# Substitutions in a nanobody against a Bacteroidales DUF4248 protein

The target was a DUF4248 domain-containing protein from Bacteroidales.

Target sequence: MNQREDEREGWPVKPYYKRDLAVAYAPDITPVAALNRLSSWVHHHKVLYRALADSGYTDRQRMFNSVQVELIFRYLGRP

Starting nanobody, numbered sequentially rather than by an antibody scheme: QVQLQESGGGLVQAGGSLRLSCAASGNTYEALLVGWYRQAPGKEREFVAAINVGGRTRYADSVKGRFTISRDNAKNTVYLQMNSLKPEDTAVYYCASGEGEYWGQGTQVTVSS

Backbone model:
């Protein structure tokens, strides 16, 4: 797949708190609403959710690890 | 899984405009990140523009200022507004979801001088 190199430099693949990513995707709403939207995107994107589950992801996590962040950026794009 | 279908291609004179559409159906949650790509005969496919789940947009340098990507969530459709078209923009334009997990069939854009 074609790469968007400029986007990578703004958001490196590394661990991020779920709240920070959620707010980055939706900065104009409350953090709670942003988290709910991120959860909805992740759970309804079947390919992404399967990949996250295979990596050991659970909804109880407060952070995404680097593997999970790479998956999120792949399917949802960098914020 | 999601299905993507492009439309809006055609023949246009240099300096003109076209709007391409990428309609998503099926599991549209798999089209939260959508990109436009193009391929001219004998050339590699190249990135044109993308819109992410949050609405942030990206553009290839060759189209910045001339093309605008946008999304209508109610219609599950992503648009590429192409203004100030040049013969160099002639290509088959494809929309794709994610990092290329799903692709549309392509729509031909031909810009005559």
């Amino acid at each position: 797949m074609n790469q968007r190199e400029d986007e990578r430099e703004g958001w490196p693949v590394k661990p991020y708190y779920k709240r920070d990513l959620a707010v980055a995707y939706a900065p104009d709403i409350t953090p709670v609403a942003a988290l709910n939207r991120l959860s909805s995107w992740v759970h309804h994107h079947k390919v992404l959710y399967r990949a996250l589950a295979d990596s050991g992801y659970t909804d109880r996590q407060r952070m995404f690890n680097s593997v999970q962040v790479e998956l999120i950026f792949r399917y949802l794009g960098r914020p | 899984q999601v299905q993507l279908q492009e439309s809006g291609g055609g023949l246009v004179q240099a300096g003109g405009s076209l709007r391409l559409s990428c309609a998503a159906s099926g599991n549209t949650y798999e089209a939260l990140l959508v990109g436009w790509y193009r391929q001219a005969p004998g050339k590699e496919r190249e990135f044109v523009a993308a819109i992410n789940v949050g609405g942030r947009t990206r553009y290839a340098d060759s189209v910045k200022g001339r093309f605008t990507i946008s999304r209508d969530n109610a219609k599950n459709t992503v648009y590429l507004q192409m203004n100030s078209l040049k013969p160099e923009d002639t290509a088959v334009y494809y929309c794709a979801s994610g990092e290329g997990e799903y692709w549309g069939q392509g729509t031909q854009v031909t810009v005559s001088s």

Every structure and every effect on binding described here was computed, not measured.

## 1. E99L

For the E99L mutant, binding to the target probably deteriorated. In the starting design, E99 of CDR3 lay against target R74, and leucine kept that packing. The likely cost was the loss of a negative charge beside the arginine. The starting design remained the incumbent.

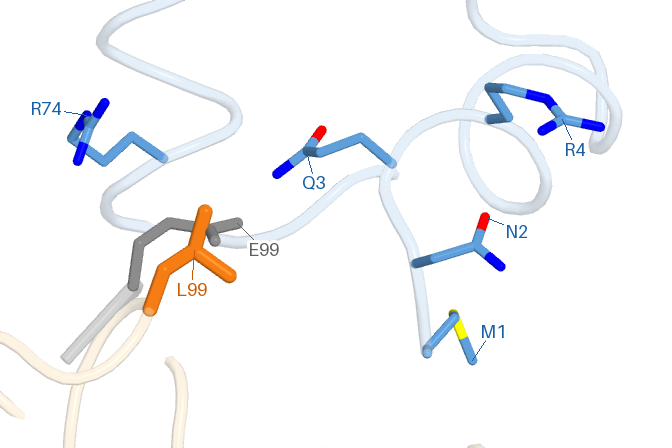
E99L with target M1, N2, Q3, R4 and R74, showing the old side chain in gray, the new one in orange and target residues in blue. In every panel, a dashed line is a polar contact in that particular model; only those that persist from model to model count as bonds in the text.

## 2. N27D

N27D appeared beneficial to predicted binding and was carried forward. In CDR1, N27 had hydrogen-bonded to the backbone of target H44, whereas aspartate only grazed target K46. Binder Y29 also lost its packing against target W41, and binder E30 its hydrogen bond to the target V47 backbone. Attraction to the lysine may have helped, but the contacts alone did not explain the gain.

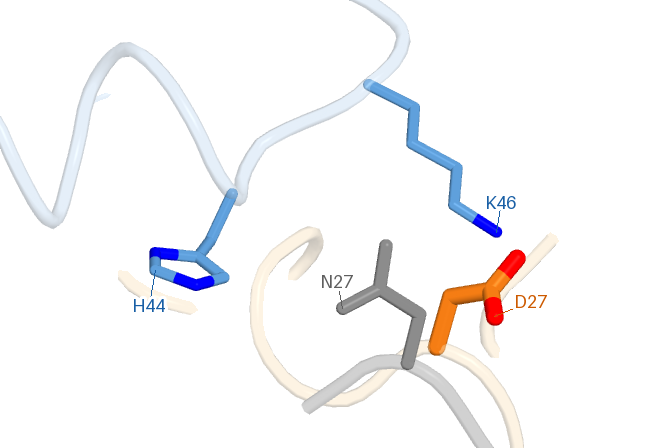
N27D with target H44 and K46.

## 3. N52Y

N52Y was predicted to weaken affinity severely. In the incumbent, N52 of CDR2 rested on target G77 and hydrogen-bonded to the backbone of R78. The tyrosine mutant could not be placed reliably on the target, perhaps because an aromatic ring was too large for so close an approach to the main chain.

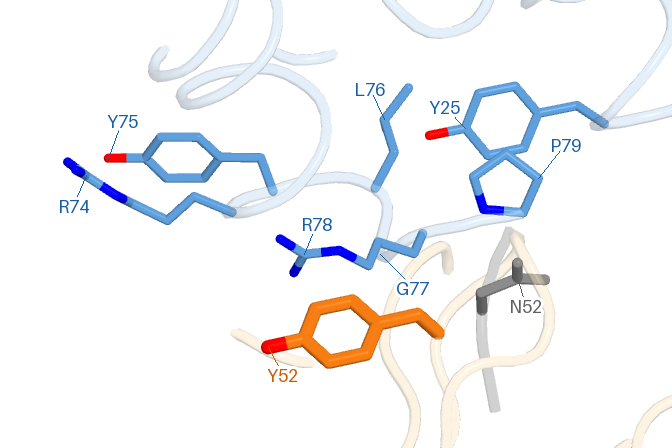
N52Y with target Y25 and the stretch from R74 to P79.

## 4. L32V

With L32V, modelled binding deteriorated. L32 of CDR1 had packed against target W41 and L76, while valine merely brushed H45, Y75 and L76. Valine is also hydrophobic but is a carbon shorter, and it presumably lacked the reach to cover this patch.

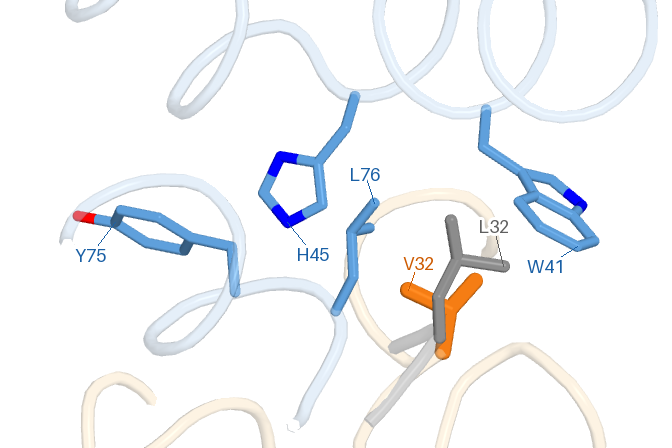
L32V with target W41, H45, Y75 and L76.

## 5. V53T

V53T appeared highly detrimental to predicted binding. V53 of CDR2 had nestled against target Y25, W41 and L76, with a main-chain hydrogen bond to the L76 backbone. Threonine left the binding mode uncertain. The two side chains are nearly the same shape, so I suspect the penalty came from putting a hydroxyl in hydrophobic surroundings.

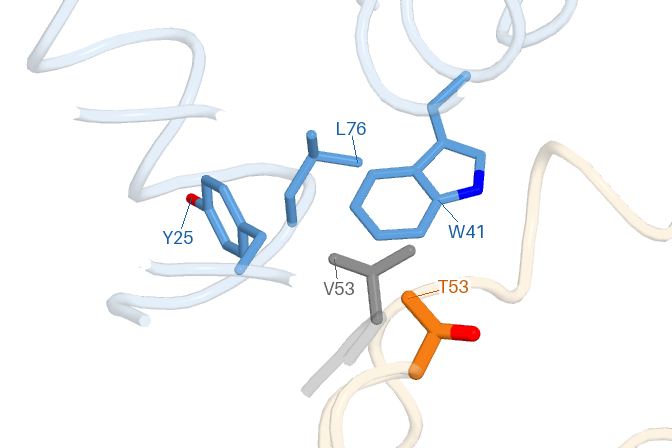
V53T with target Y25, W41 and L76.

## 6. N52D

N52D sharply weakened computed affinity. No dependable arrangement emerged to replace the asparagine's contacts with target G77 and R78. Aspartate matches asparagine in size, so bulk could not be the whole story at this position. It adds a charge and gives up the amide's ability to donate a hydrogen bond, and either change could be costly against the target backbone.

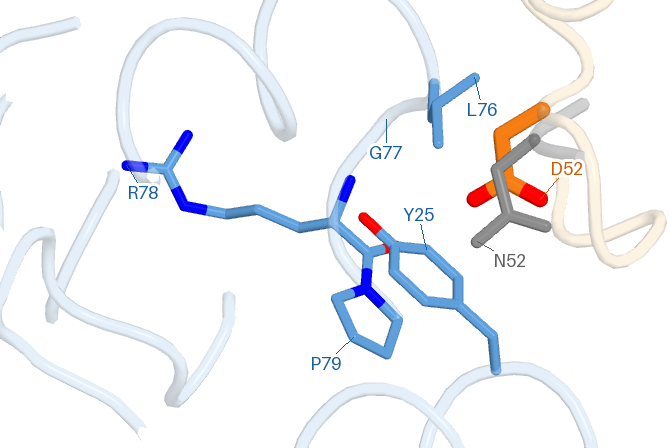
N52D with target Y25, L76, G77, R78 and P79.

## 7. E30K

For the E30K mutant, predicted binding fell steeply. E30 of CDR1 had leaned on target H45, but lysine lost that contact and made only a glancing one with W41. Reversing the charge near target H45 and K46 may have pushed the loop away.

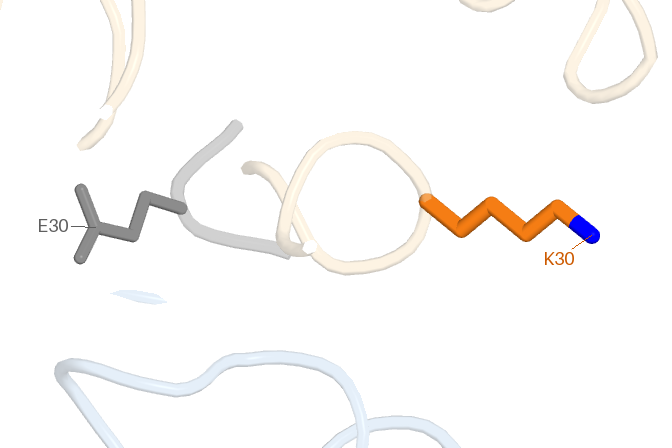
E30K, with the old binder laid onto the new pose and no target residue close enough to be drawn.

## 8. N52L

N52L looked very damaging to binding in the prediction. The model gave no trustworthy pose, so the new contacts could not be read. Leucine is branched much like asparagine, but its side chain cannot hydrogen-bond to the backbone of target R78, which again suggested that the amide itself mattered.

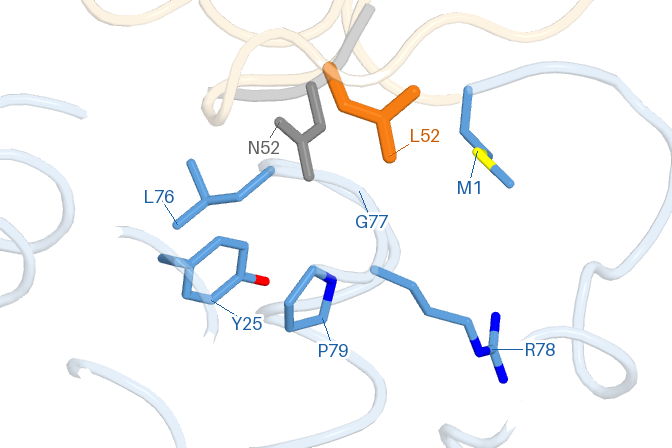
N52L with target M1, Y25 and the stretch from L76 to P79.

## 9. E30S

E30S lowered predicted affinity. Serine hardly reached target H45, against which glutamate had packed. Removing the charge and shortening the side chain cost less than the reversal to lysine, consistent with a preference for both length and acidity here.

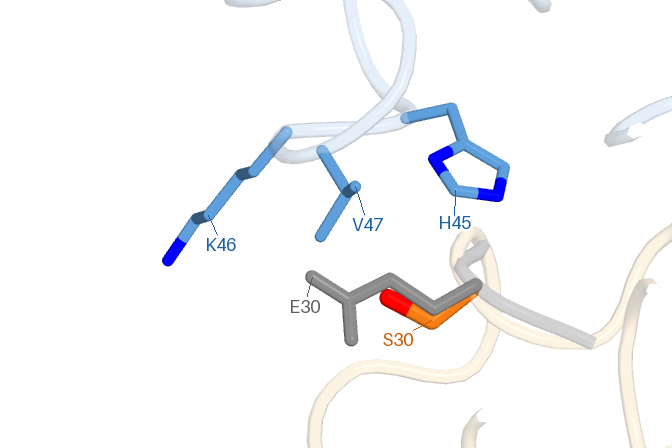
E30S with target H45, K46 and V47.

## 10. Y29N

For the Y29N mutant, binding was predicted to improve, and the substitution joined N27D in the incumbent. Asparagine preserved the tyrosine's packing against target H44, while binder L32 gained contact with target H45. The ring was apparently dispensable, and a smaller polar residue may have let CDR1 settle more closely.

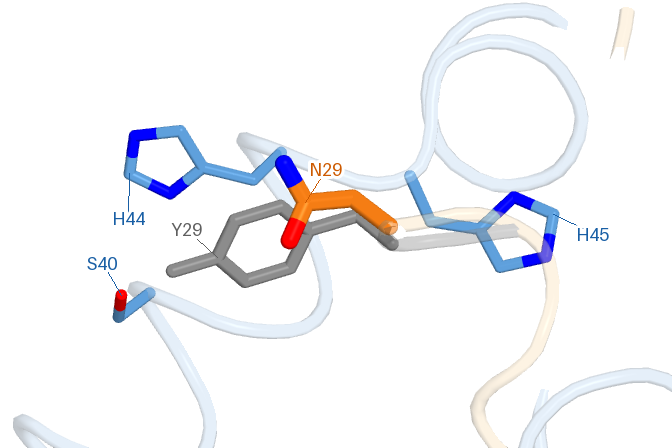
Y29N with target S40, H44 and H45.

## 11. V53L

V53L appeared strongly detrimental to modelled binding. Valine had fitted against target Y25, W41 and L76, but the leucine mutant found no convincing position. Hydrophobicity alone therefore seemed insufficient. Taken with V53T, this pointed to a site that needs a side chain both nonpolar and compact, possibly so that the main chain can still reach the L76 backbone.

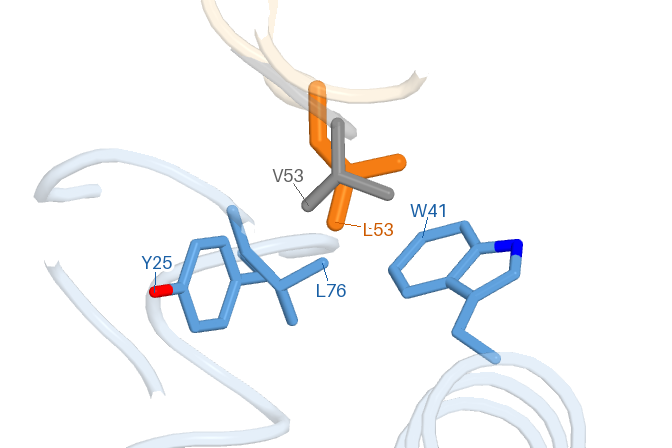
V53L with target Y25, W41 and L76.

## 12. E99K

E99K reduced computed affinity. In the incumbent, E99 packed against target R74, and their backbones were hydrogen-bonded. Lysine kept the packing but lost that bond, instead touching target M1 and hydrogen-bonding to its backbone. Since leucine had also fared worse, the simplest inference was that an acid suits the neighbourhood of R74.

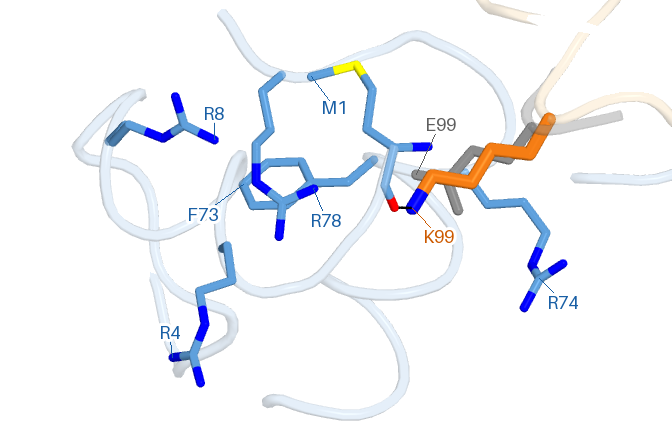
E99K with target M1, R4, R8, F73, R74 and R78.

## 13. N29L

With N29L, predicted binding deteriorated greatly. Leucine gave up the contact with target H44 and found no lasting partner. The losses spread through CDR1: the salt bridge that binder D27 by then made with target K46 broke, E30 left target H45, and L32 left target W41.

New salt bridges in CDR3, from E99 to target R78 and from E101 to target R74, did not compensate. The binder seemed to have shifted, perhaps because leucine lacks the polar group that both tyrosine and asparagine offered near H44.

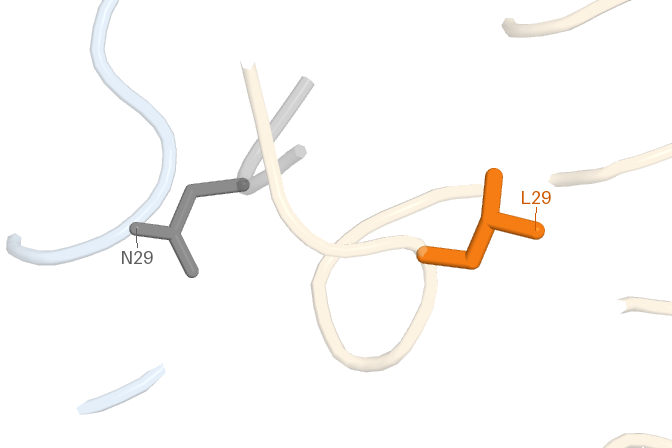
N29L, with the old binder laid onto the new pose and no target residue near enough to be drawn.

## 14. R58Y

R58Y appeared unfavorable for computed binding. R58 of CDR2 had packed against target E7 and formed a salt bridge with it. Tyrosine instead lay against target D6 and hydrogen-bonded to the backbones of R78 and P79. Those interactions apparently did not make up for losing the arginine's pairing with E7.

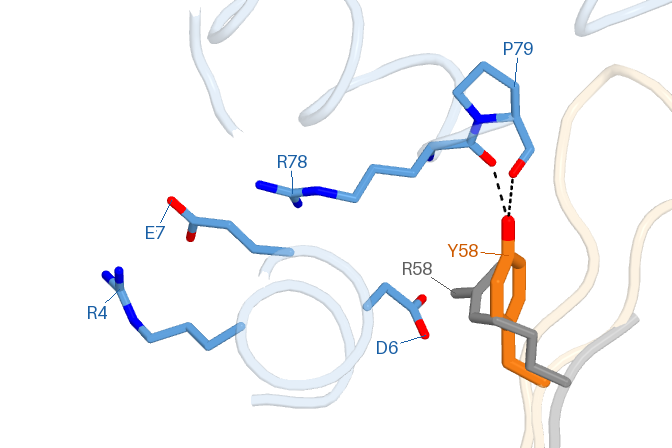
R58Y with target R4, D6, E7, R78 and P79.

## 15. N52W

N52W was predicted to weaken affinity drastically. As with the other replacements of N52, the complex could not be modelled with confidence. An indole probably could neither fit against target G77 nor reproduce the amide's hydrogen bond to the R78 backbone.

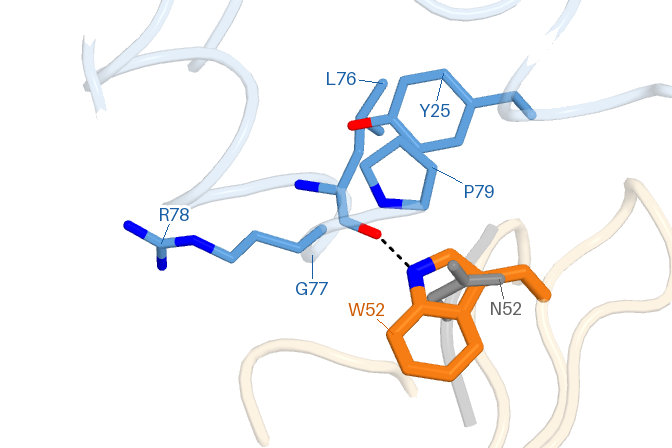
N52W with target Y25, L76, G77, R78 and P79.

## 16. Y102Q

For the Y102Q mutant, modelled binding improved, and the substitution was kept. Y102 of CDR3 had only skimmed target V47, and glutamine made no persistent contact with the target. The neighbouring framework residue W103, however, gained packing against target M1. The benefit may thus have been indirect, through an adjustment at the base of CDR3.

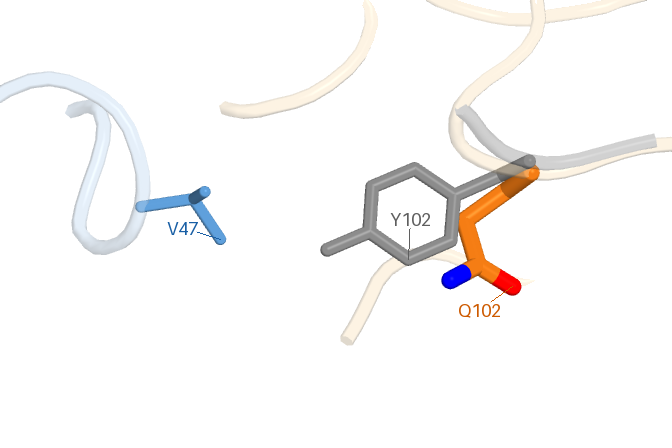
Y102Q with target V47.

## The final design

The best design carried N27D, Y29N and Y102Q. It was predicted to bind far better than the starting nanobody, and its interface was modelled with confidence.

Final sequence: QVQLQESGGGLVQAGGSLRLSCAASGDTNEALLVGWYRQAPGKEREFVAAINVGGRTRYADSVKGRFTISRDNAKNTVYLQMNSLKPEDTAVYYCASGEGEQWGQGTQVTVSS

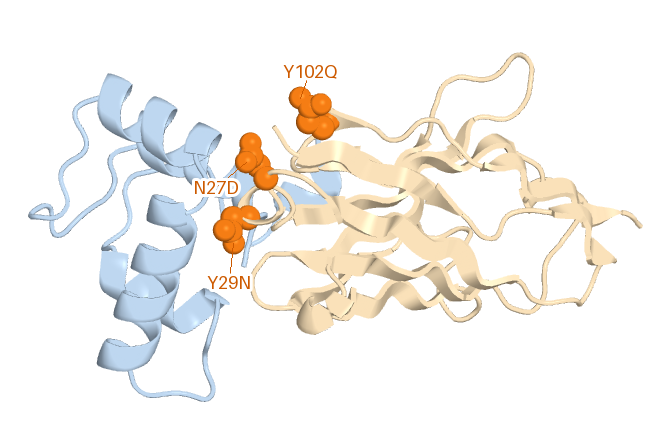
The final complex, with the target in pale blue, the binder in pale orange and the side chains changed by N27D, Y29N and Y102Q as orange spheres.

## What this target wants from a binder

The predictions favored keeping the core of the interface intact. Binder V53 supplied a compact nonpolar side chain for target Y25, W41 and L76, while L32 supplied a longer one for W41, H45 and L76. Beside them, binder N52 presented a neutral amide to the backbone near the target's C terminus, and aromatic, aliphatic and acidic replacements all fared far worse.

Around that core, the predictions favored complementary charges: acids at binder 27, 30 and 99, near target K46, H45 and R74 respectively, and arginine at binder 58, near target E7. In the final model, that arginine packed against E7 and hydrogen-bonded to the target R78 and P79 backbones, without its earlier salt bridge. At the edges, amides were preferred to tyrosines: asparagine at binder 29 against target H44, and glutamine at binder 102, next to where W103 met target M1.

The changes to avoid, by these predictions, were replacing N52, adding polarity or length at 53, shortening 32, removing or reversing the charge at 30 or 99, trading R58 for tyrosine, and putting leucine at 29.